# Reading side-chain replacements in a minibinder against a RelE/ParE toxin

The target is a Corynebacterium toxin of the RelE/ParE family, from a type II toxin-antitoxin system. Its site is largely helical, with small glycines and alanines set among charged side chains, mostly positive, and some hydrophobic residues from nearby strands.

The target sequence, possibly a single domain: MAGGFMYRNQIRWYAPGGESDPVSKREFKALSKEGQGALGAKLKRLAKAEIGVQDLRHIRGELYEVRVQVGGNHYRAMLIQDSPVHYIIL

The starting minibinder, 92 residues long: SNMTLEELFKKMLKLILEMFKKEVEEQGKKFTEETLKELKELIKESLIDGVEVFIEINKDDPEIQKSADDLRELAKGGGEEEIDGFLEKLKN

Folding the sequences together gives this model.
């Protein structure tokens, strides 16, 4: 949103010690390059807009899953919703 | 993997289009010309976003950073034929 300069939701890496290369980020980097882009695009849509139930799979409590599937390849990230508008990538 | 920049871009675009195909199928919507225009803009925005996430996550990789501006240009202006082909299939 050009006028607001704010995202509806915020998504960040789980980095409990403030480290620059947390486990969740390393796991994301281990995906294929195209998978990083596709899952990244989906995560950005969550941050910018209200992703519908079909884009997030509720596991339990505040735990969610975002998944992208292409030709037998499965790319996924686990998220914790920290507030109504804040998700942390696990 | 040892992909050209164009190959990487097209694979990423393919995955992003498959995401949108799944969303469209789940909604079951019929598409007006205005809706297709809106969908095209969302796809283009998502392609740019995917490229930017990829570049940022790989900020410590000098080979990727050297190619970053070229990849951004591909995301900004490339893939029109693939996107238009995808949208054409939705009209039916």
């Amino acid at each position: 949103m050009a006028g607001g300069f704010m995202y509806r939701n915020q998504i960040r890496w789980y980095a409990p010690g403030g480290e620059s290369d947390p486990v969740s980020k390393r796991e994301f980097k281990a995906l294929s390059k195209e998978g990083q882009g596709a899952l990244g695009a989906k995560l950005k849509r969550l941050a910018k807009a209200e992703i519908g139930v079909q884009d997030l799979r509720h596991i339990r409590g505040e735990l969610y899953e975002v998944r992208v599937q292409v030709g037998g390849n499965h790319y996924r990230a686990m998220l914790i919703q920290d507030s109504p508008v804040h998700y942390i990538i696990l | 993997s040892n992909m050209t920049l164009e190959e990487l871009f097209k694979k990423m675009l393919k995955l992003i289009l498959e995401m949108f195909k799944k969303e469209v199928e789940e909604q079951g919507k019929k598409f007006t010309e205005e809706t297709l225009k809106e969908l095209k803009e969302l796809i283009k925005e998502s392609l740019i976003d995917g490229v930017e996430v990829f570049i940022e996550i790989n900020k410590d990789d000098p080979e990727i950073q050297k190619s970053a501006d070229d990849l951004r240009e591909l995301a900004k202006g490339g893939g029109e034929e693939e996107i238009d082909g995808f949208l054409e299939k939705l009209k039916n």

The binder meets the site with its first two helices. Each variant is compared with the working design, the best so far, and residues belong to the binder unless assigned to the target. All structures and changes in binding here are computed, not measured.

## p.Met19Tyr and p.Glu23Ile

In the first helix, Met19 rests against target Lys42 and Val68, and Glu23 forms a salt bridge with target Arg45. Does this variant retain less affinity than the starting design?

Yes, it is predicted to retain less. Isoleucine cannot form the salt bridge, and a rigid tyrosine ring may fit poorly where flexible methionine lies.

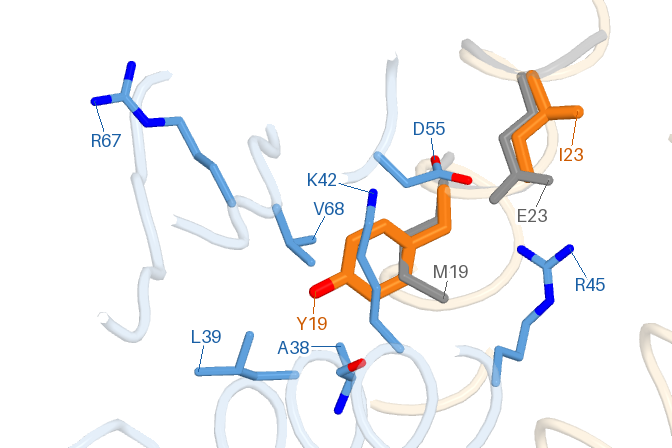
p.Met19Tyr and p.Glu23Ile overlaid on the earlier pose near target Lys42, Arg45 and Val68, with old side chains gray, new ones orange and target residues blue. Only one of the repeated predictions is pictured each time, with dashes for its possible hydrogen bonds; a bond that most other predictions lack is treated as absent in the text.

## p.Glu23Asp and p.Gly50Ala

Glu23 pairs with target Arg45, while Gly50, in the second helix, grazes target Gly37 and Ala41. If this variant were made, would it lose grip?

Yes, its modelled grip loosens. Aspartate keeps the charge but may be too short to reach, and alanine's methyl group may crowd the target helix.

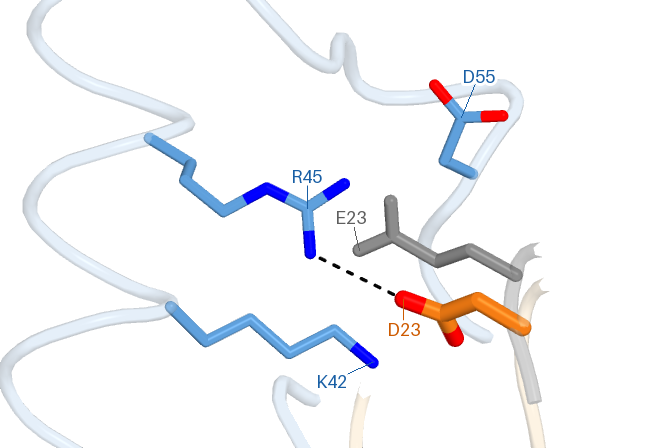
p.Glu23Asp beside target Lys42, Arg45 and Asp55.

## p.Met12Tyr and p.Glu18Met

Along the first helix, Met12 lies against target Glu34 and Gly37, and Glu18 against target Val70. How does predicted affinity change?

It falls. Methionine can bend to cover the backbone exposed at a glycine, which tyrosine may do less well, though losing Glu18 could also matter.

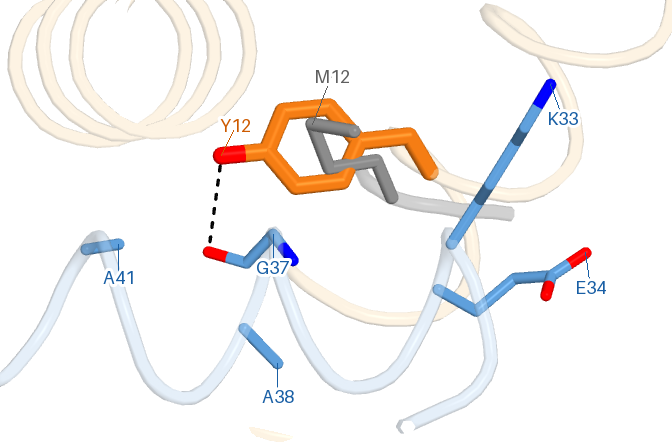
p.Met12Tyr near target Glu34, Gly37 and Ala38.

## p.Glu23Pro and p.Asp49Glu

Glu23 bridges to target Arg45. In the second helix, Asp49 touches target Lys44 and pairs with target Lys48. Does this variant hold less affinity?

Yes, its computed affinity is lower. Proline removes a charge and tends to disrupt helices, making it the likelier cause, but the longer acid at position 49 is not tested alone.

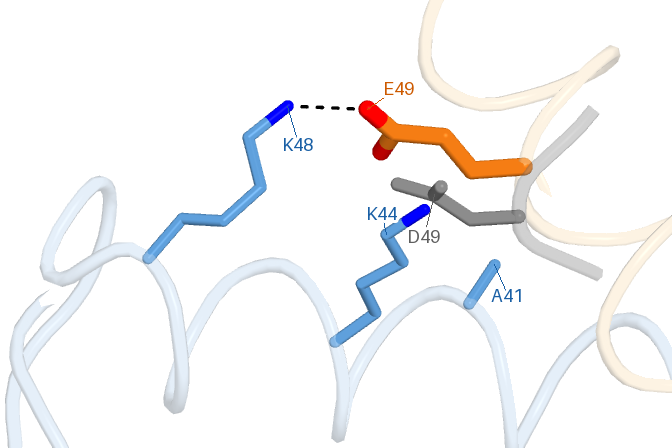
p.Asp49Glu with target Ala41, Lys44 and Lys48.

## p.Phe20Ile and p.Phe54His

Phe20, in the first helix, leans on target Arg45, and Phe54, in the second, on target Lys33 and Gln36. Would replacing both loosen the grip?

Yes, a looser grip is expected. Phenylalanine can cover the carbon stems of long polar side chains, and smaller isoleucine or more polar histidine probably does so less effectively.

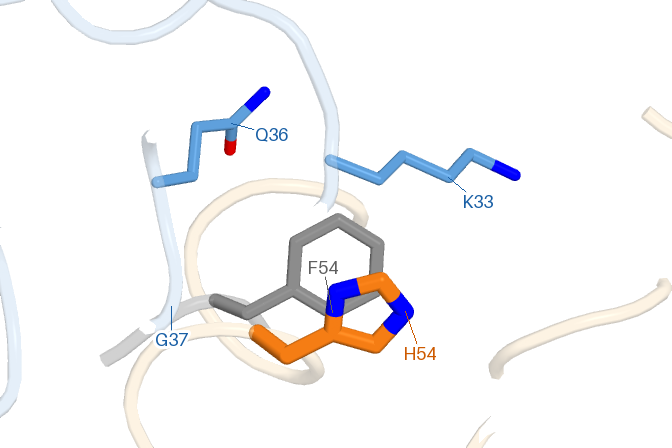
p.Phe54His beside target Lys33, Gln36 and Gly37.

## p.Glu45Asn and p.Gly50Ile

Glu45, in the second helix, forms a salt bridge with target Lys48, and Gly50 skims target Gly37 and Ala41. What happens to predicted affinity?

It drops. Asparagine gives up the charge pairing, while branched isoleucine may hold apart helices that glycine lets approach closely.

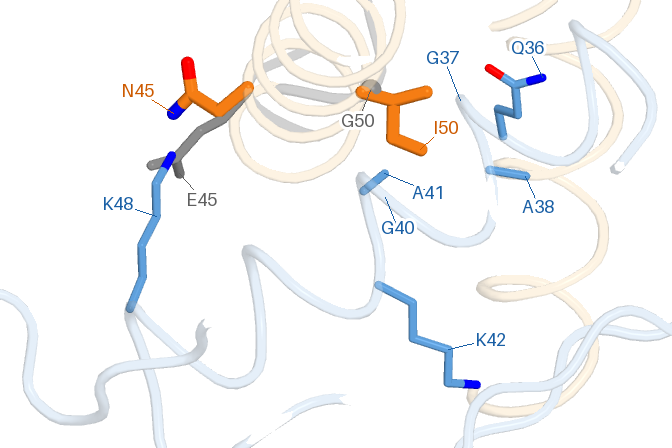
p.Glu45Asn and p.Gly50Ile placed on the earlier pose near target Gly37, Ala41 and Lys48.

## p.Met12Tyr and p.Ile16Trp

Met12 covers target Glu34 and Gly37, and one turn along, Ile16 meets target Ala38 and Ala41. Does the variant retain less affinity?

Yes, by prediction it does. These small target residues probably already sit close to the binder, leaving little room for bulky rings.

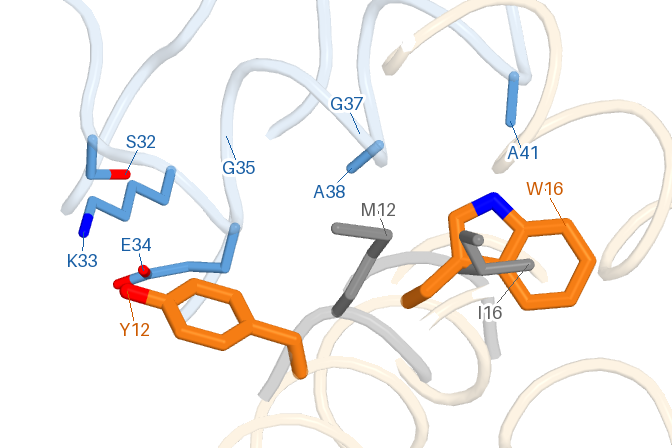
p.Met12Tyr and p.Ile16Trp overlaid on the earlier pose near target Gly37, Ala38 and Ala41.

## p.Phe31Pro and p.Ser46Ala

Phe31 occupies a loop with no lasting target contact. Ser46, in the second helix, brushes target Ala41 and Arg45. Would this variant lose grip?

No, its predicted grip tightens, and both replacements enter the working design. Pro31 also lacks lasting contact, Ala46 brushes the same residues, and Glu26 now lies near the similarly charged target Asp55. These contacts do not explain the gain. Alanine may stabilize the helix, or proline may stiffen the loop.

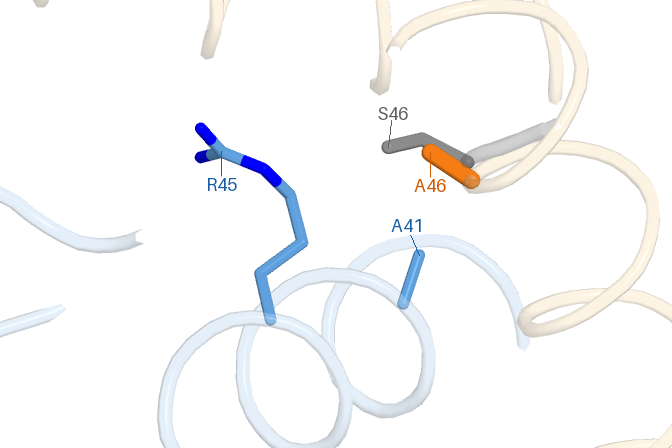
p.Ser46Ala beside target Ala41 and Arg45.

## p.Leu15Ser and p.Gly50Ala

Leu15, in the first helix, nestles among target Glu34, Ala38 and Val70, while Gly50 lightly meets target Gly37 and Ala41. How does predicted affinity respond?

It falls sharply. Small, polar serine probably leaves a hydrophobic space between the target's helix and strand unfilled, and alanine may add crowding at position 50.

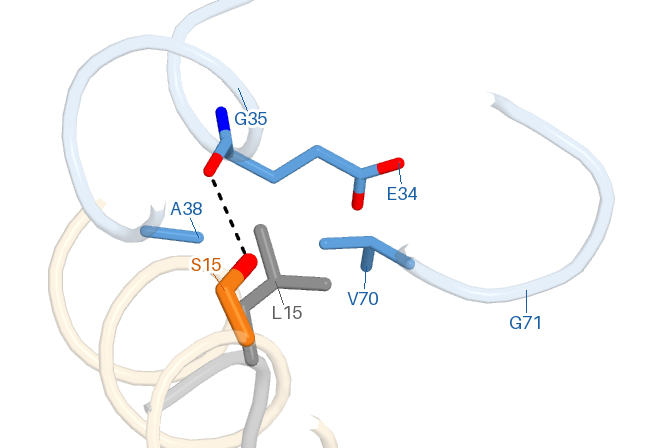
p.Leu15Ser among target Glu34, Ala38 and Val70.

## p.Glu26Gln and p.Asp49Ser

Glu26, in the first helix, touches target Gln54 and sits near target Asp55. Asp49 engages target Lys44 and Lys48. Is less affinity retained after these replacements?

Yes, far less is predicted. Glutamine should ease repulsion from target Asp55, so the more plausible cost is losing the salt bridge at position 49.

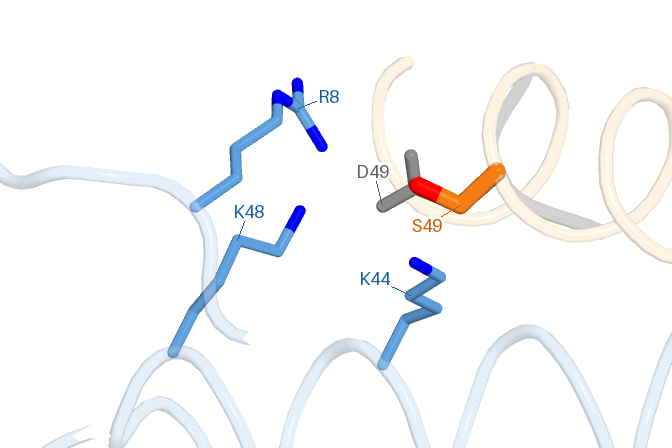
p.Asp49Ser placed on the earlier pose near target Arg8, Lys44 and Lys48.

## p.Leu5Lys and p.Lys11Glu

Early in the first helix, Leu5 makes no persistent target contact, and Lys11 rests against target Glu34. If this variant were made, would its grip loosen?

No, its modelled grip tightens greatly, and both replacements join the working design. Lys5 stays out of the interface, while Glu11 keeps the contact with target Glu34 despite their matching charges. Glu26 is no longer close to target Asp55.

The contacts offer no clear explanation for so large a gain. Lysine might suit an exposed position better than leucine, but neither replacement can be credited alone.

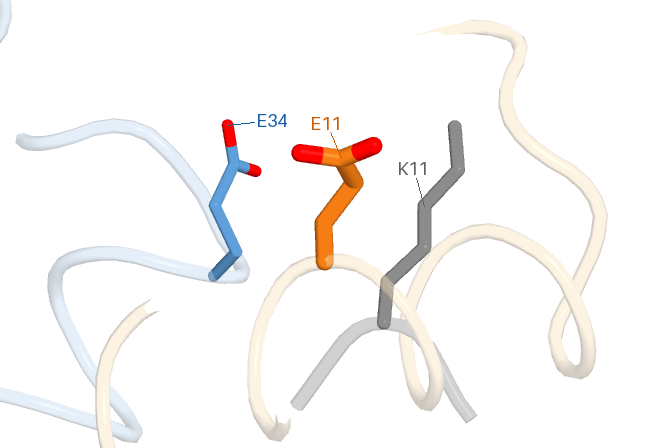
p.Lys11Glu beside target Glu34.

## p.Leu15Val and p.Asp49Trp

Leu15 now contacts target Glu34, Ala38, Val70 and Tyr75, and Asp49 still meets target Lys44 and Lys48. Which way does predicted affinity move?

It falls steeply. Valine is hydrophobic but shorter than leucine and less suited to helices. Tryptophan trades a salt bridge for bulk, so either could be responsible.

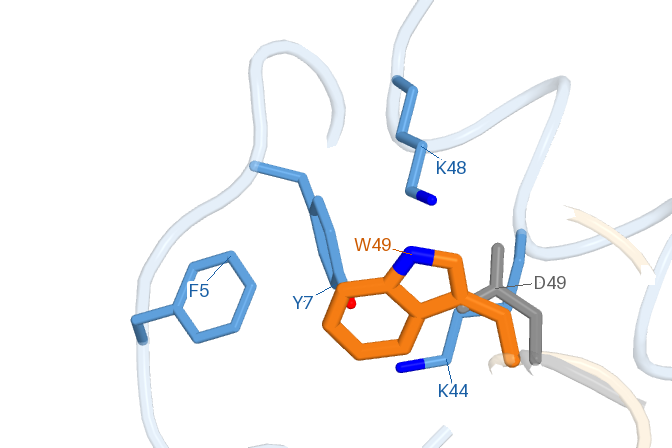
p.Asp49Trp overlaid on the earlier pose near target Phe5, Tyr7, Lys44 and Lys48.

## p.Leu15Gln and p.Glu18Ala

Leu15 and Glu18 both touch target Val70, with the leucine also reaching target Glu34, Ala38 and Tyr75. Does this variant keep less affinity?

Yes, its computed affinity is much lower. Glutamine would put an amide in a largely hydrophobic spot, and alanine probably covers less of target Val70.

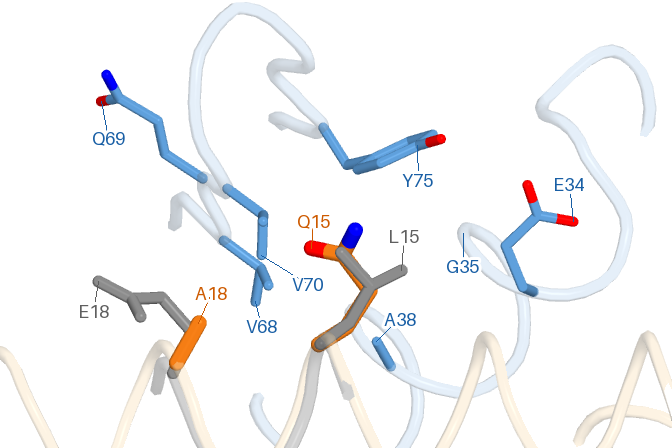
p.Leu15Gln and p.Glu18Ala placed on the earlier pose near target Ala38, Val70 and Tyr75.

## p.Asp49Ser and p.Phe54Gln

Asp49 pairs with target Lys48 beside target Lys44, and Phe54 lies against target Lys33 and Gln36. Would these replacements cost the binder grip?

Yes, a much looser grip is expected. Losing both a charge and an aromatic face probably weakens the second helix's attachment in separate places.

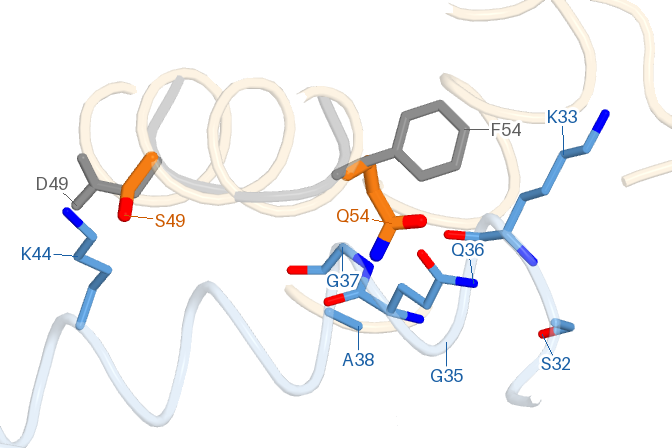
p.Asp49Ser and p.Phe54Gln overlaid on the earlier pose near target Lys33, Gln36 and Lys44.

## p.Met19Gln and p.Phe54Leu

Met19 sits against target Lys42 and Val68, while Phe54 spans target Lys33 and Gln36. What becomes of predicted affinity?

It drops a long way. Gln19 only grazes target Lys42, Gln69 and Val70, and Leu54 keeps just target Lys33. Leu15, Ile16 and Glu18 lose contact with target Tyr75, Ala41 and Val70, respectively, and Glu26 again approaches target Asp55.

Glu23 gains a salt bridge to target Lys42, and Asn58 a hydrogen bond to target Lys33. These polar links apparently cannot make up for the poorer hydrophobic fit.

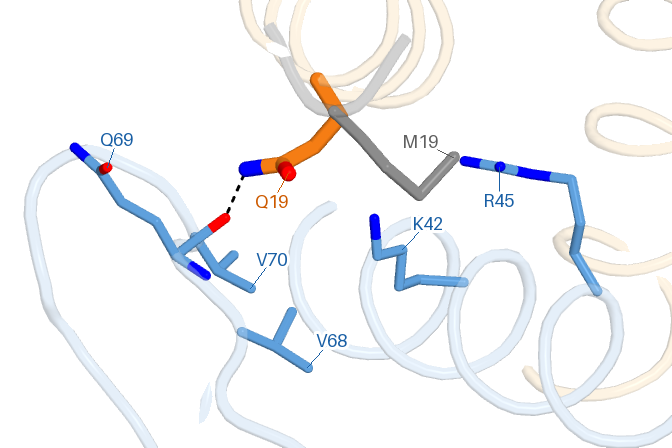
p.Met19Gln near target Lys42, Val68, Gln69 and Val70.

## p.Leu15Thr and p.Gly50Ala

Leu15 fits among target Glu34, Ala38, Val70 and Tyr75, and Gly50 just reaches target Gly37 and Ala41. Does this variant retain less affinity?

Yes, it is predicted to retain far less. Short, polar threonine probably fills leucine's space poorly, although the alanine may share the blame.

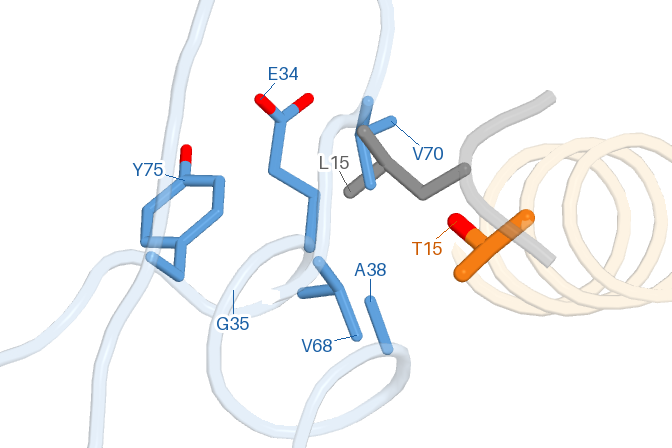
p.Leu15Thr among target Glu34, Ala38, Val70 and Tyr75.

## p.Phe20Trp and p.Glu45Tyr

Phe20 rests on target Arg45. Glu45 lies against target Lys48 in a salt bridge, with the negative target Glu50 nearby. Would this variant lose grip?

Yes, its modelled grip loosens greatly. Tyrosine removes a possible repulsion but also the salt bridge, and tryptophan may be too large for position 20.

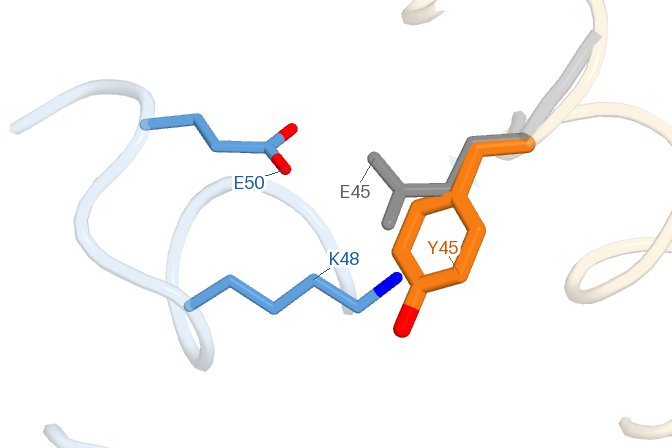
p.Glu45Tyr placed on the earlier pose beside target Lys48 and Glu50.

## p.Glu56Val and p.Ile57Glu

Late in the second helix, Glu56 has no regular target contact, whereas Ile57 sits against target Trp13, Lys25, Phe28 and Lys29. How does predicted affinity change?

It falls heavily. Despite the nearby lysines, burying glutamate against aromatic rings is probably costly, and valine may also weaken the helix.

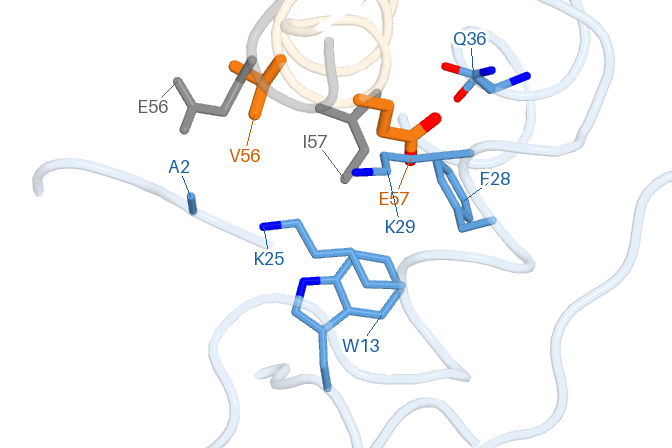
p.Glu56Val and p.Ile57Glu overlaid on the earlier pose near target Trp13, Lys25, Phe28 and Lys29.

## p.Lys5Pro and p.Thr32Ser

Neither Lys5, at the start of the first helix, nor Thr32, in a loop, consistently touches the target. Does this variant hold less affinity?

No, its predicted affinity is about the same, and the working design is unchanged. Both new residues stay outside the interface, and Lys59 is no longer near target Lys25. Proline is often tolerated in a helix's first turn, and serine resembles threonine, which may explain the result.

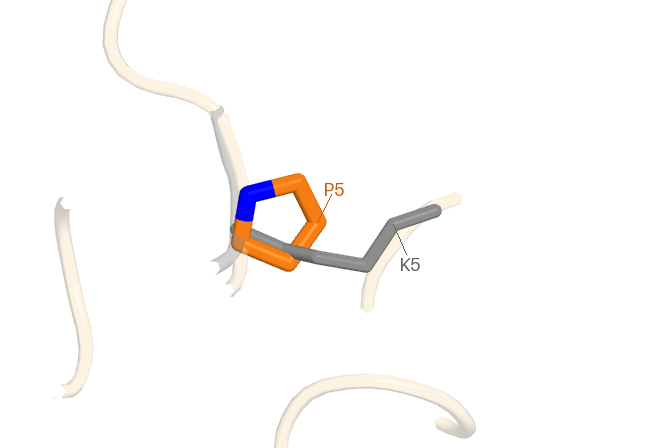
p.Lys5Pro, with no target residue close enough to draw.

## What the target asks of a binder

The best design overall carries p.Leu5Lys, p.Lys11Glu, p.Phe31Pro and p.Ser46Ala, and its predicted binding is far stronger than the starting design's.

Its sequence: SNMTKEELFKEMLKLILEMFKKEVEEQGKKPTEETLKELKELIKEALIDGVEVFIEINKDDPEIQKSADDLRELAKGGGEEEIDGFLEKLKN

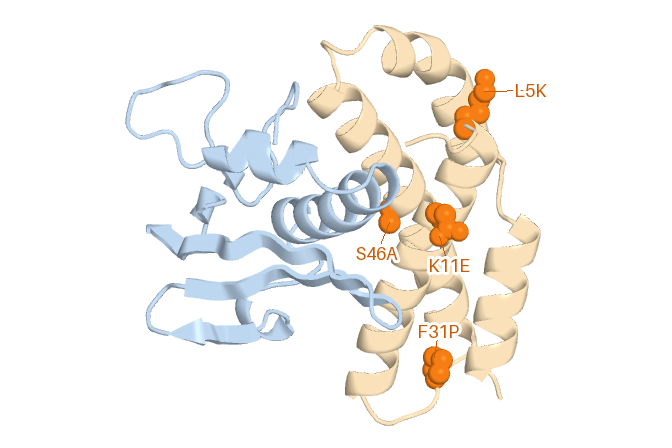
The final complex, with the target pale blue, the binder pale orange and side chains that differ from the start as orange spheres.

The predictions favor closely fitted hydrophobic side chains along the first helix: Met12 and Ile16 over the target's small helical residues, Leu15 reaching target Val70 and Tyr75, Met19 against target Val68, and Phe20 against target Arg45. On the second helix, they favor aromatic Phe54 and aliphatic Ile57, the latter beside target Trp13 and Phe28. Leu8, Val53 and Asn58 also make contacts but are never varied.

They also favor acids facing the target's positive charges, with Glu23 at target Arg45 and both Glu45 and Asp49 at target Lys48, and small residues at positions 46 and 50. Variants that shorten Leu15, put polar groups at hydrophobic contacts, introduce larger rings or remove salt bridges all fare worse. Because the replacements come in pairs, each positional preference is an inference. The predicted gains come from variants that preserve these central contacts while changing residues around them.